# Shaping a minibinder against a Bacteroidales flavoprotein

The target is a flavoprotein from Bacteroidales, or possibly one domain of it, and the starting design is a 77-residue minibinder. Every structure and outcome here comes from a computer model's picture of the interface, and none has been measured in a laboratory.

Target sequence: MDGEHKQSNGLYDRLSRYDADEGVVIAYGSMYGNTEQMAEAIAAELSAQGIKNIVMHNVSKSHPSYIIADIFRYKGLIIGSPTYSNQIYPEIESLLSKILVRELKGRYLGYFGSFTWAGAAVKRLAEFAEKSKFELVGDPVEMKQAMTELNYVQSENLARAMSDRLKKDR

Starting design: MARRTFTIVIDSSADSVSIYVYLDGKRVFTKSIERANNVPVTFDVDVSDDDNELEIRFAERDGRHINGTETIRIPLN

Co-folded model of the target and the binder:
């Protein structure tokens, strides 16, 4: 299997015409592991549903250019963020702006977030969803502090909704 | 209702393995293990007479990629 960037010239040209591959990018911010745990649960369910191309990006560990490249390559995008100082995680905010500037089209969007007192992350992601004009799949998942059993069920439902939508294009 | 103990051994070349255990579709245990080389995982499940099946799902991850999932189903009696 070639590396993700070895095919960049032909792949970027195809993706700029909105002919993206079946797959899902899960881009998430995580401070204490809770949003990563949800991202992992989503990814596991996508895989169980038969989605083969599932790429996870911790936004604090991946360079933004690699995240954007994968977002251009794959049809599905799931974005997750904790609430940090009563706002969305800064690296997620930066990513949202980079996506909007490029006017990317033809993507399926899901999102999730966490909070302690106010759901600032999910609120901001909802605003992004509206501005992006991406097709929203499933119900957004909102977690208070840590994963509960309900949150695992919600994560699996979000993954199944994304999988179902991708499969309609087959 | 009886408490039953299950042990599985995880041996995977992946960077990590996430384990999800379901009792008749309801998640009862989860754990992630980095670089599992013959790692025993033990968990207890409270099983009632109405419970029929334990499902154990394994998801392997290499860095940013999920390599796949496998599922074991264990009938309960």
């Amino acid at each position: 299997m070639d590396g993700e960037h070895k095919q960049s010239n032909g792949l970027y040209d195809r993706l700029s015409r909105y002919d993206a591959d079946e797959g899902v990018v899960i881009a998430y911010g995580s401070m204490y592991g809770n949003t990563e745990q949800m991202a992992e649960a989503i990814a596991a369910e996508l895989s169980a549903q038969g989605i083969k191309n599932i790429v996870m990006h911790n936004v604090s560990k991946s360079h933004p250019s690699y995240i954007i490249a994968d977002i251009f390559r794959y049809k599905g995008l799931i974005i997750g963020s904790p609430t940090y100082s009563n706002q969305i995680y800064p690296e997620i905010e930066s990513l949202l702006s980079k996506i909007l500037v490029r006017e990317l089209k033809g993507r399926y969007l899901g999102y999730f977030g966490s909070f302690t007192w106010a759901g600032a992350a999910v609120k901001r992601l909802a605003e992004f969803a509206e501005k992006s004009k991406f097709e929203l799949v499933g119900d957004p998942v909102e977690m208070k502090q840590a994963m509960t059993e309900l949150n695992y069920v919600q994560s699996e439902n979000l993954a199944r909704a994304m999988s179902d939508r991708l499969k309609k294009d087959r | 209702m009886a408490r039953r103990t299950f042990t599985i051994v995880i041996d995977s070349s992946a960077d990590s393995v996430s384990i999800y255990v379901y009792l008749d579709g309801k998640r009862v245990f989860t754990k992630s293990i980095e670089r599992a080389n013959n790692v025993p995982v033990t968990f207890d499940v409270d099983v009632s007479d109405d419970d029929n099946e334990l499902e154990i799902r394994f998801a392997e991850r290499d860095g940013r990629h999920i390599n796949g999932t496998e599922t074991i189903r264990i009938p309960l009696n």

The binder lays its strands across the target's helices. Its Tyr20, Ala59, Ile66 and Thr69 cover a patch of small target residues: Ala41, Ala43, Ala44 and Ser47. Binder Arg57 pairs with target Glu45, and binder Arg61 with Glu36 and Glu40. On one flank, binder Tyr22 and Arg27 reach the target helix bearing Glu149, Tyr152 and Glu156. On the other, binder Arg64 meets the target strand at Met56.

Mutations are always in the binder. Each design is built on and compared with the working design, the best so far, which is initially the starting design.

## An outlying loop and the contact with Ser47

What does Ser48Ala do, at a binder loop position that makes no lasting contact with the target?

Prediction: The two designs rank about level, and the working design stays. The model cannot place the variant with confidence. Removing a hydroxyl away from the interface probably matters little.

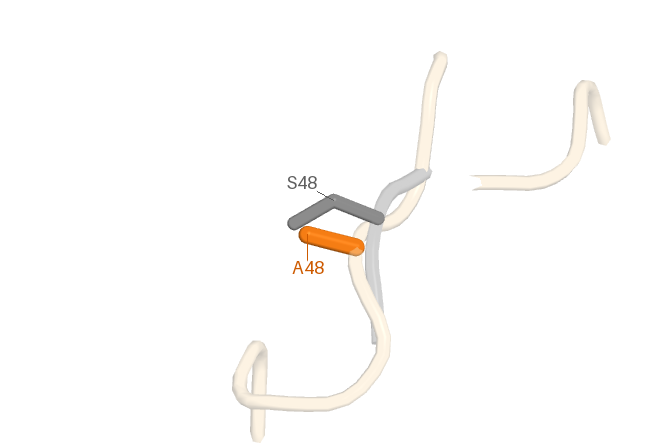
Ser48Ala has no target residue near enough to draw; close-ups show old side chains in gray, new ones in orange and target residues in blue. These views use one predicted model apiece and draw its polar contacts as dashes; the text counts only contacts that most of the models share.

How do Ile8Val, Ile33Val and Thr69Leu fare together? Neither isoleucine holds a contact with the target, while Thr69 rests against target Ser47 and shares a backbone hydrogen bond with it.

Prediction: This design ranks worse and is dropped. Its placement is uncertain, leaving no contacts to explain why. Shortening two strand isoleucines might loosen the binder's own core, so the blame cannot be pinned on Leu69.

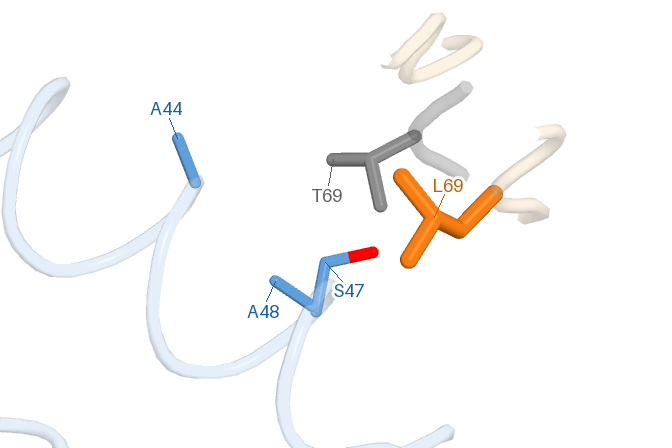
Thr69Leu is shown with target Ala44, Ser47 and Ala48.

What about Arg27Lys, Gly68Leu and Thr69Ser? Arg27 forms a salt bridge with target Glu149 and lies against Tyr152, Gly68 grazes target Ser47, and Thr69 sits on that same serine.

Prediction: Predicted binding is reduced, with no dependable pose, and none is kept. Lysine retains the charge but lacks arginine's flat end, which may suit the tyrosine ring. The changes beside Ser47 could matter just as much.

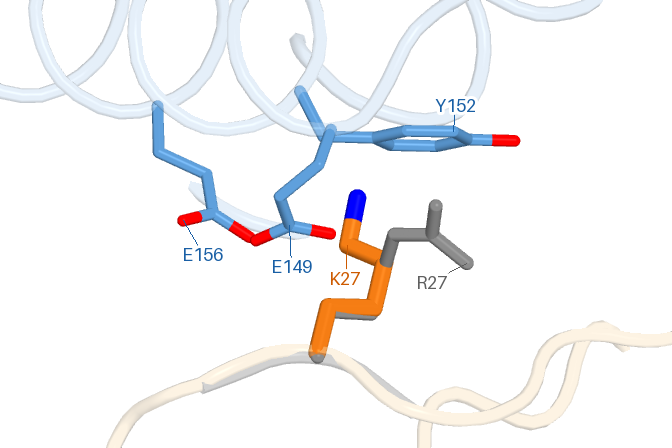
Arg27Lys, overlaid on the earlier pose, appears with target Glu149, Tyr152 and Glu156.

## The alanine patch and its surrounding glutamates

What follows from Tyr20Phe, Thr30Asp and Ser32Val? Tyr20 covers target Ala41 and Ala44, while Thr30 only brushes target Tyr152 and Ser32 brushes Glu40.

Prediction: The trio comes out behind in the prediction and is set aside. No reliable arrangement emerges. The lost tyrosine hydroxyl could contribute, as could an aspartate facing an already acidic surface.

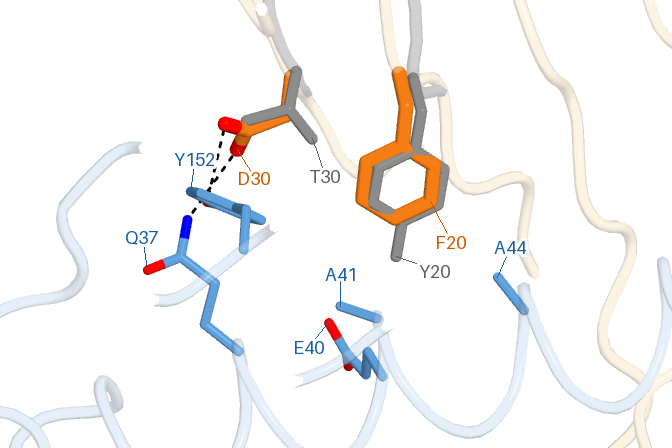
Tyr20Phe and Thr30Asp are drawn with target Glu40, Ala41, Ala44 and Tyr152.

How does the pair Ser18Asp and Tyr20Asp compare? Ser18 lightly touches target Glu40, and Tyr20 lies over the two alanines.

Prediction: Predicted affinity decreases, so the working design is retained. The model finds no convincing fit. Two new carboxylates near Glu40 would probably be repelled, and aspartate cannot cover nonpolar surface as a ring does.

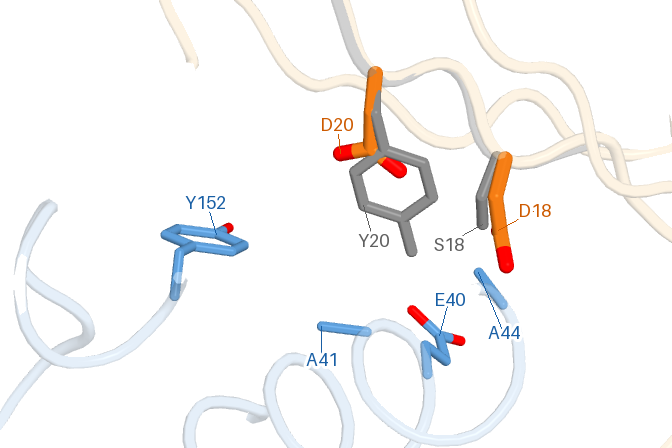
Tyr20Asp and Ser18Asp, laid onto the earlier pose, are shown with target Glu40, Ala41, Ala44 and Tyr152.

What happens with Lys26Asp and Arg61Val? Lys26 has no regular target partner. Arg61 forms salt bridges with target Glu36 and Glu40, hydrogen-bonds to Tyr28 and leans on Met56.

Prediction: The variant ranks worse, docks uncertainly and is discarded. Valine can supply none of those polar interactions, making Arg61Val the likelier cause, though the pair also moves the binder's overall charge toward negative.

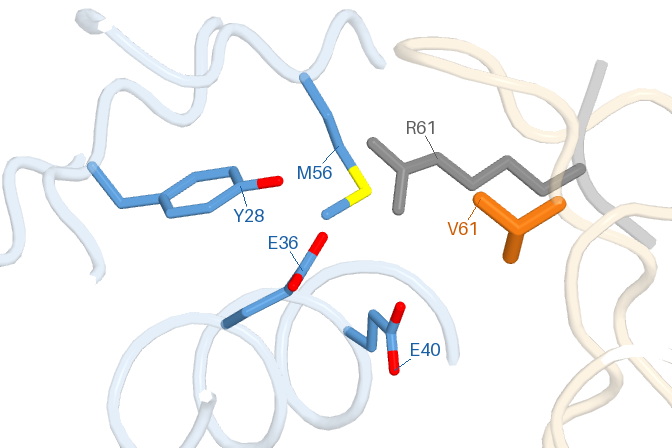
Arg61Val is shown with target Tyr28, Glu36, Glu40 and Met56.

Where do Tyr20Lys, Tyr22His and Arg27Ile lead? Tyr20 covers target Ala41 and Ala44, Tyr22 touches and hydrogen-bonds to target Glu156, and Arg27 engages Glu149 and Tyr152.

Prediction: They lead to reduced predicted binding and go no further. The pose is doubtful. Lysine may be a poor cover for alanines, while the shorter histidine and isoleucine may not reach the flanking helix.

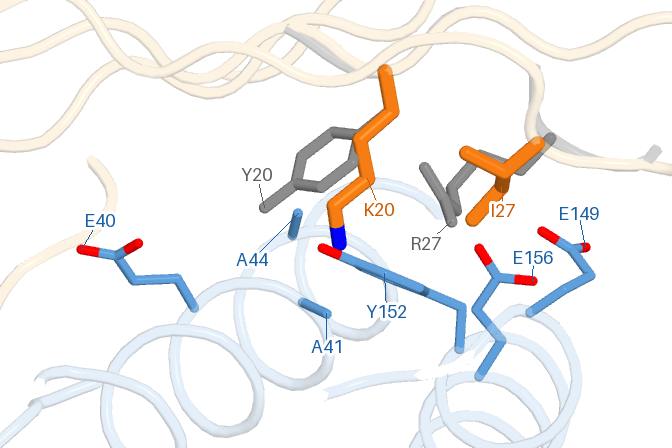
Tyr20Lys and Arg27Ile, superimposed on the earlier pose, appear with target Ala41, Ala44, Glu149 and Tyr152.

## The target strand around Met56

What is the effect of Ser32Ala, Arg64Glu and His65Phe? Ser32 skims target Glu40, and His65 skims Ile54 and Val55. Arg64 lies against target Met56 and His57, with a hydrogen bond between its backbone and that of Met56.

Prediction: Predicted affinity falls, no trustworthy pose appears, and the set is dropped. A backbone bond does not require arginine, but reversing the charge may be costly against a target face rich in glutamate.

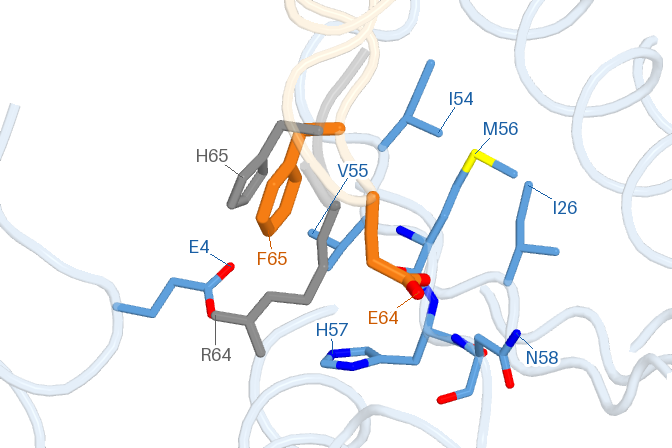
Arg64Glu and His65Phe, laid onto the earlier pose, are shown with target Ile54, Val55, Met56 and His57.

How do His65Phe and Asn77Gln perform? His65 makes glancing contact with target Ile54 and Val55, and Asn77, at the binder's end, has no consistent contact.

Prediction: This pair also ranks worse and is left behind, with its placement unresolved. Phe65 is the more obvious suspect because it is closer to the target, but the contacts offer no explanation.

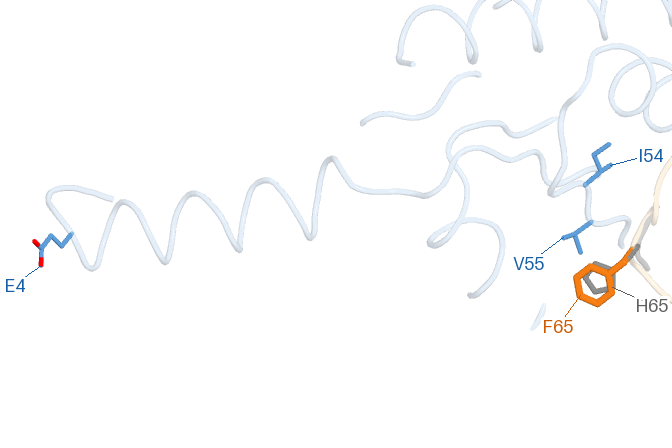
His65Phe is drawn with target Glu4, Ile54 and Val55.

What comes of Lys26Arg, Arg64Tyr and His65Tyr? Lys26 is free of lasting target contacts, Arg64 rests on target Met56 and His57, and His65 is at the fringe of Ile54 and Val55.

Prediction: The working design stays ahead in the prediction, and the variant has no settled pose. Two adjacent tyrosines might disturb the local shape that lets the binder's backbone meet the target strand.

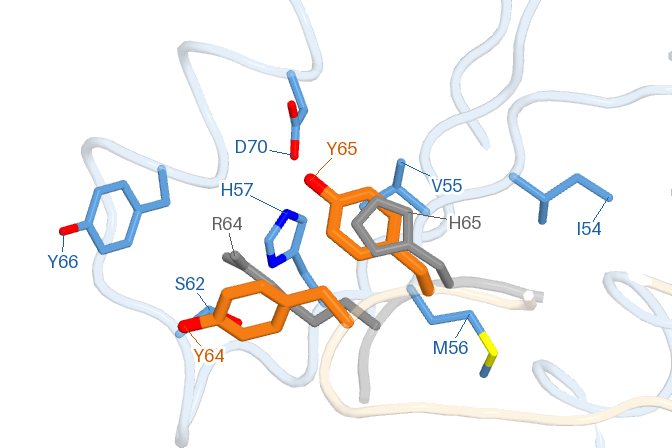
Arg64Tyr and His65Tyr appear with target Ile54, Val55, Met56 and His57.

## The helix face from Glu36 to Ala48 and its flanks

How does the binder respond to Arg27Phe, Arg57Trp and Ile66Tyr? Arg27 meets target Glu149 and Tyr152, Arg57 pairs with target Glu45 and touches Ala48, and Ile66 nestles against target Ala43 and Met56.

Prediction: Predicted binding is reduced, the docking is unreliable, and all three are dropped. Two salt bridges become impossible at once, and tyrosine may crowd the space Ile66 fills. No single mutation can be held responsible.

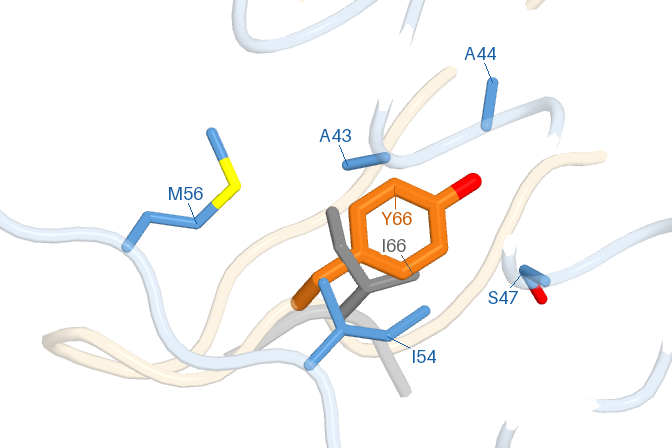
Ile66Tyr is shown with target Ala43, Ala44, Ser47, Ile54 and Met56.

What does Thr69Ile do alone, replacing the residue that rests on target Ser47 and shares a backbone hydrogen bond with it?

Prediction: It ranks worse and is not adopted. The model gives no firm placement, so the reason is unclear. Isoleucine adds bulk while still branching next to the backbone, a shape that may fit poorly here.

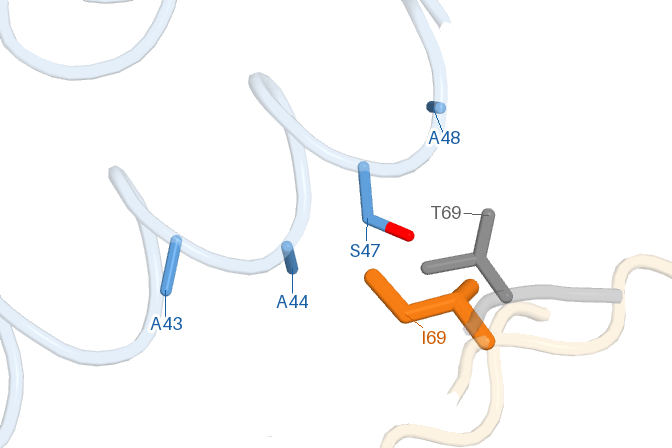
Thr69Ile is drawn with target Ala43, Ala44, Ser47 and Ala48.

What results from Ser16Lys, Ala59Leu and Thr69Leu? Ser16 has no persistent target contact, Ala59 touches target Ala44, and Thr69 sits on Ser47.

Prediction: Predicted affinity increases, and this becomes the working design. Lys16 forms salt bridges with target Glu36 and Glu40. Leu59 covers target Ala43 and Ala44, and Leu69 spreads over Ala44, Ser47 and Ala48. Meanwhile, binder Arg57 loses its contact with Ala48, and Arg64 no longer leans on Met56.

The lysine plausibly complements the acidic pair while the leucines bury the alanine patch. Credit belongs to the group, especially since Thr69Leu fared worse in different company.

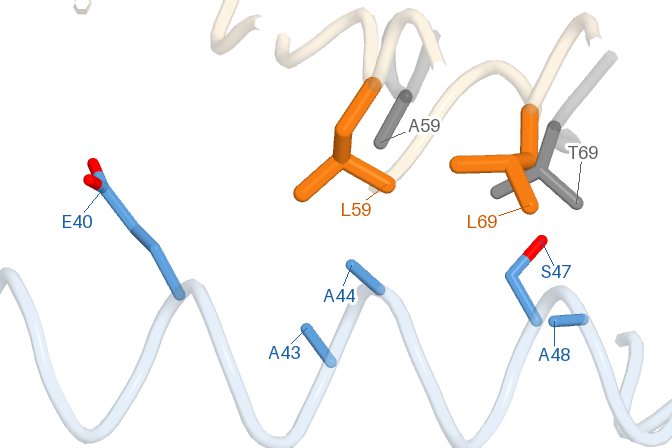
Thr69Leu and Ala59Leu are shown with target Glu40, Ala43, Ala44, Ser47 and Ala48.

How do Leu59Val and Arg64Glu compare with this working design? Leu59 covers target Ala43 and Ala44, while Arg64 touches target His57 and bonds to the Met56 backbone.

Prediction: The pair comes out far behind in the prediction, without a credible pose, so Leu59 and Arg64 remain. Valine may be too short to cover the alanines. Glu64 has now appeared in two lower-ranked designs, though never alone.

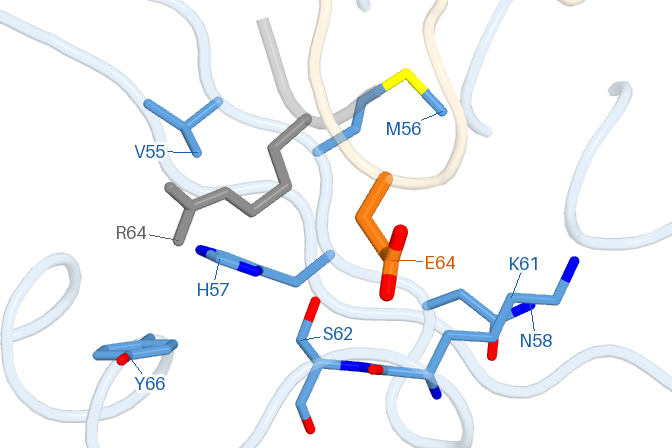
Arg64Glu appears with target Val55, Met56, His57 and Asn58.

What does Arg27Trp do alone, where the arginine forms a salt bridge with target Glu149 and lies against Tyr152?

Prediction: Predicted binding is improved, and Trp27 joins the working design. The ring rests on both Glu149 and Tyr152. Binder Tyr20 now reaches Tyr152, Lys26 touches Glu149 and Ser18 hydrogen-bonds to target Glu40, although Ile66 loses a backbone hydrogen bond with target Ile54.

A broad, flat surface seems to be worth more here than the salt bridge. Lysine, isoleucine and phenylalanine all offer less of one, but each came with other mutations that cloud the comparison.

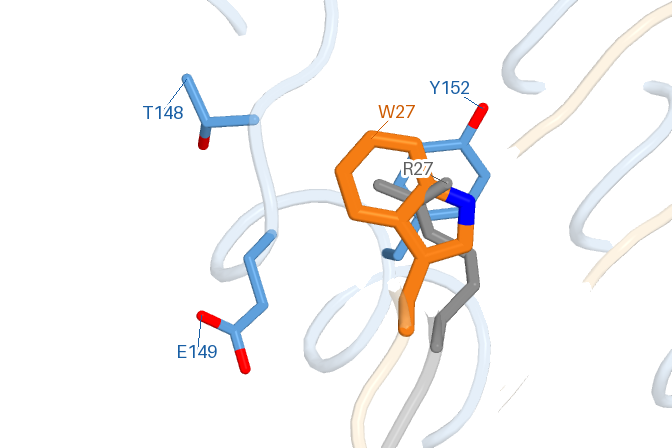
Arg27Trp is shown with target Thr148, Glu149 and Tyr152.

What happens with Ser18Ile and Ile19Val? Ser18 now hydrogen-bonds to target Glu40, and Ile19 keeps no regular contact with the target.

Prediction: This design ranks far better, and both mutations are kept. Ile18 lies against Glu40, while Val19 stays out of contact. Binder Ile66 regains its backbone bond with target Ile54. Lys16 and Leu59 stop pressing on Glu40, though the lysine's salt bridges survive.

Isoleucine favors strands and may cover the glutamate's nonpolar stem without the repulsion expected from aspartate. Val19 could help from within the binder, and the two effects cannot be separated.

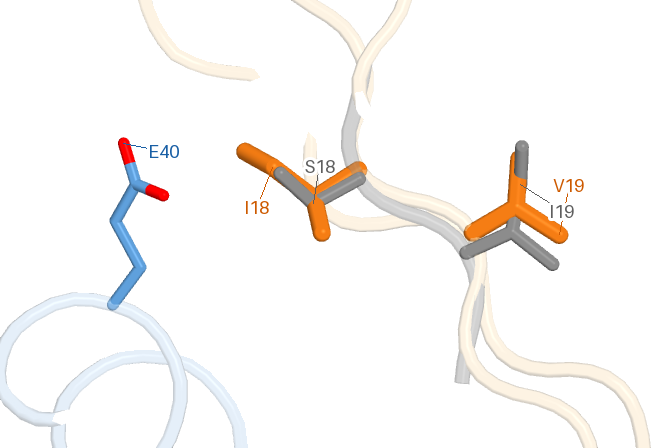
Ser18Ile and Ile19Val are drawn with target Glu40.

## The whole interface

The best design carries Ser16Lys, Ser18Ile, Ile19Val, Arg27Trp, Ala59Leu and Thr69Leu. It ranks far better than the start, and its predicted interface is confident.

Final design: MARRTFTIVIDSSADKVIVYVYLDGKWVFTKSIERANNVPVTFDVDVSDDDNELEIRFLERDGRHINGLETIRIPLN

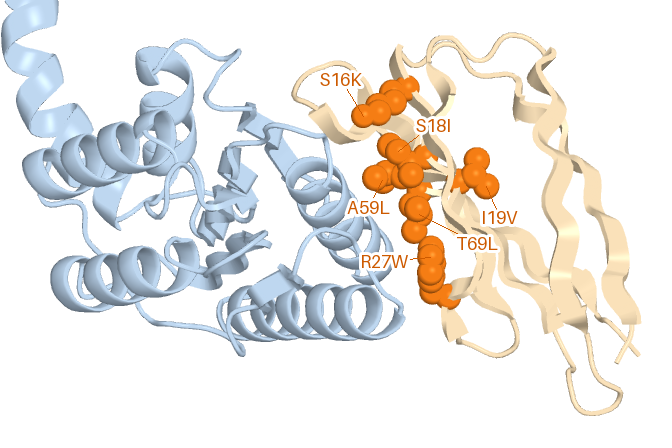
The final complex shows the target in pale blue and the binder in pale orange, with side chains that differ from the start as orange spheres.

What does this target want from a binder?

The predictions favor a nonpolar center bordered by positive charge. In the final model, binder Tyr20, Leu59, Ile66 and Leu69 cover target Ala41, Ala43, Ala44 and Ala48. Binder Lys16 and Arg61 pair with Glu36 and Glu40, Ile18 lies along Glu40, and Arg57 pairs with Glu45.

On the flanking helix, the predictions favor tryptophan at binder position 27, against target Glu149 and Tyr152. Hydroxyl groups add hydrogen bonds: binder Tyr20 to the Glu40 backbone, Tyr22 to Glu156 and Thr30 to Tyr152. On the other side, binder Arg64 and Ile66 pair their backbones with target Met56 and Ile54.

The predictions argue against adding acidic residues on this binder face, replacing Tyr20 or Arg61, shortening Leu59, or putting phenylalanine or tyrosine at positions 64 to 66. These warnings rest on combined mutations with uncertain poses. Only isoleucine at position 69 ranks worse when tried alone.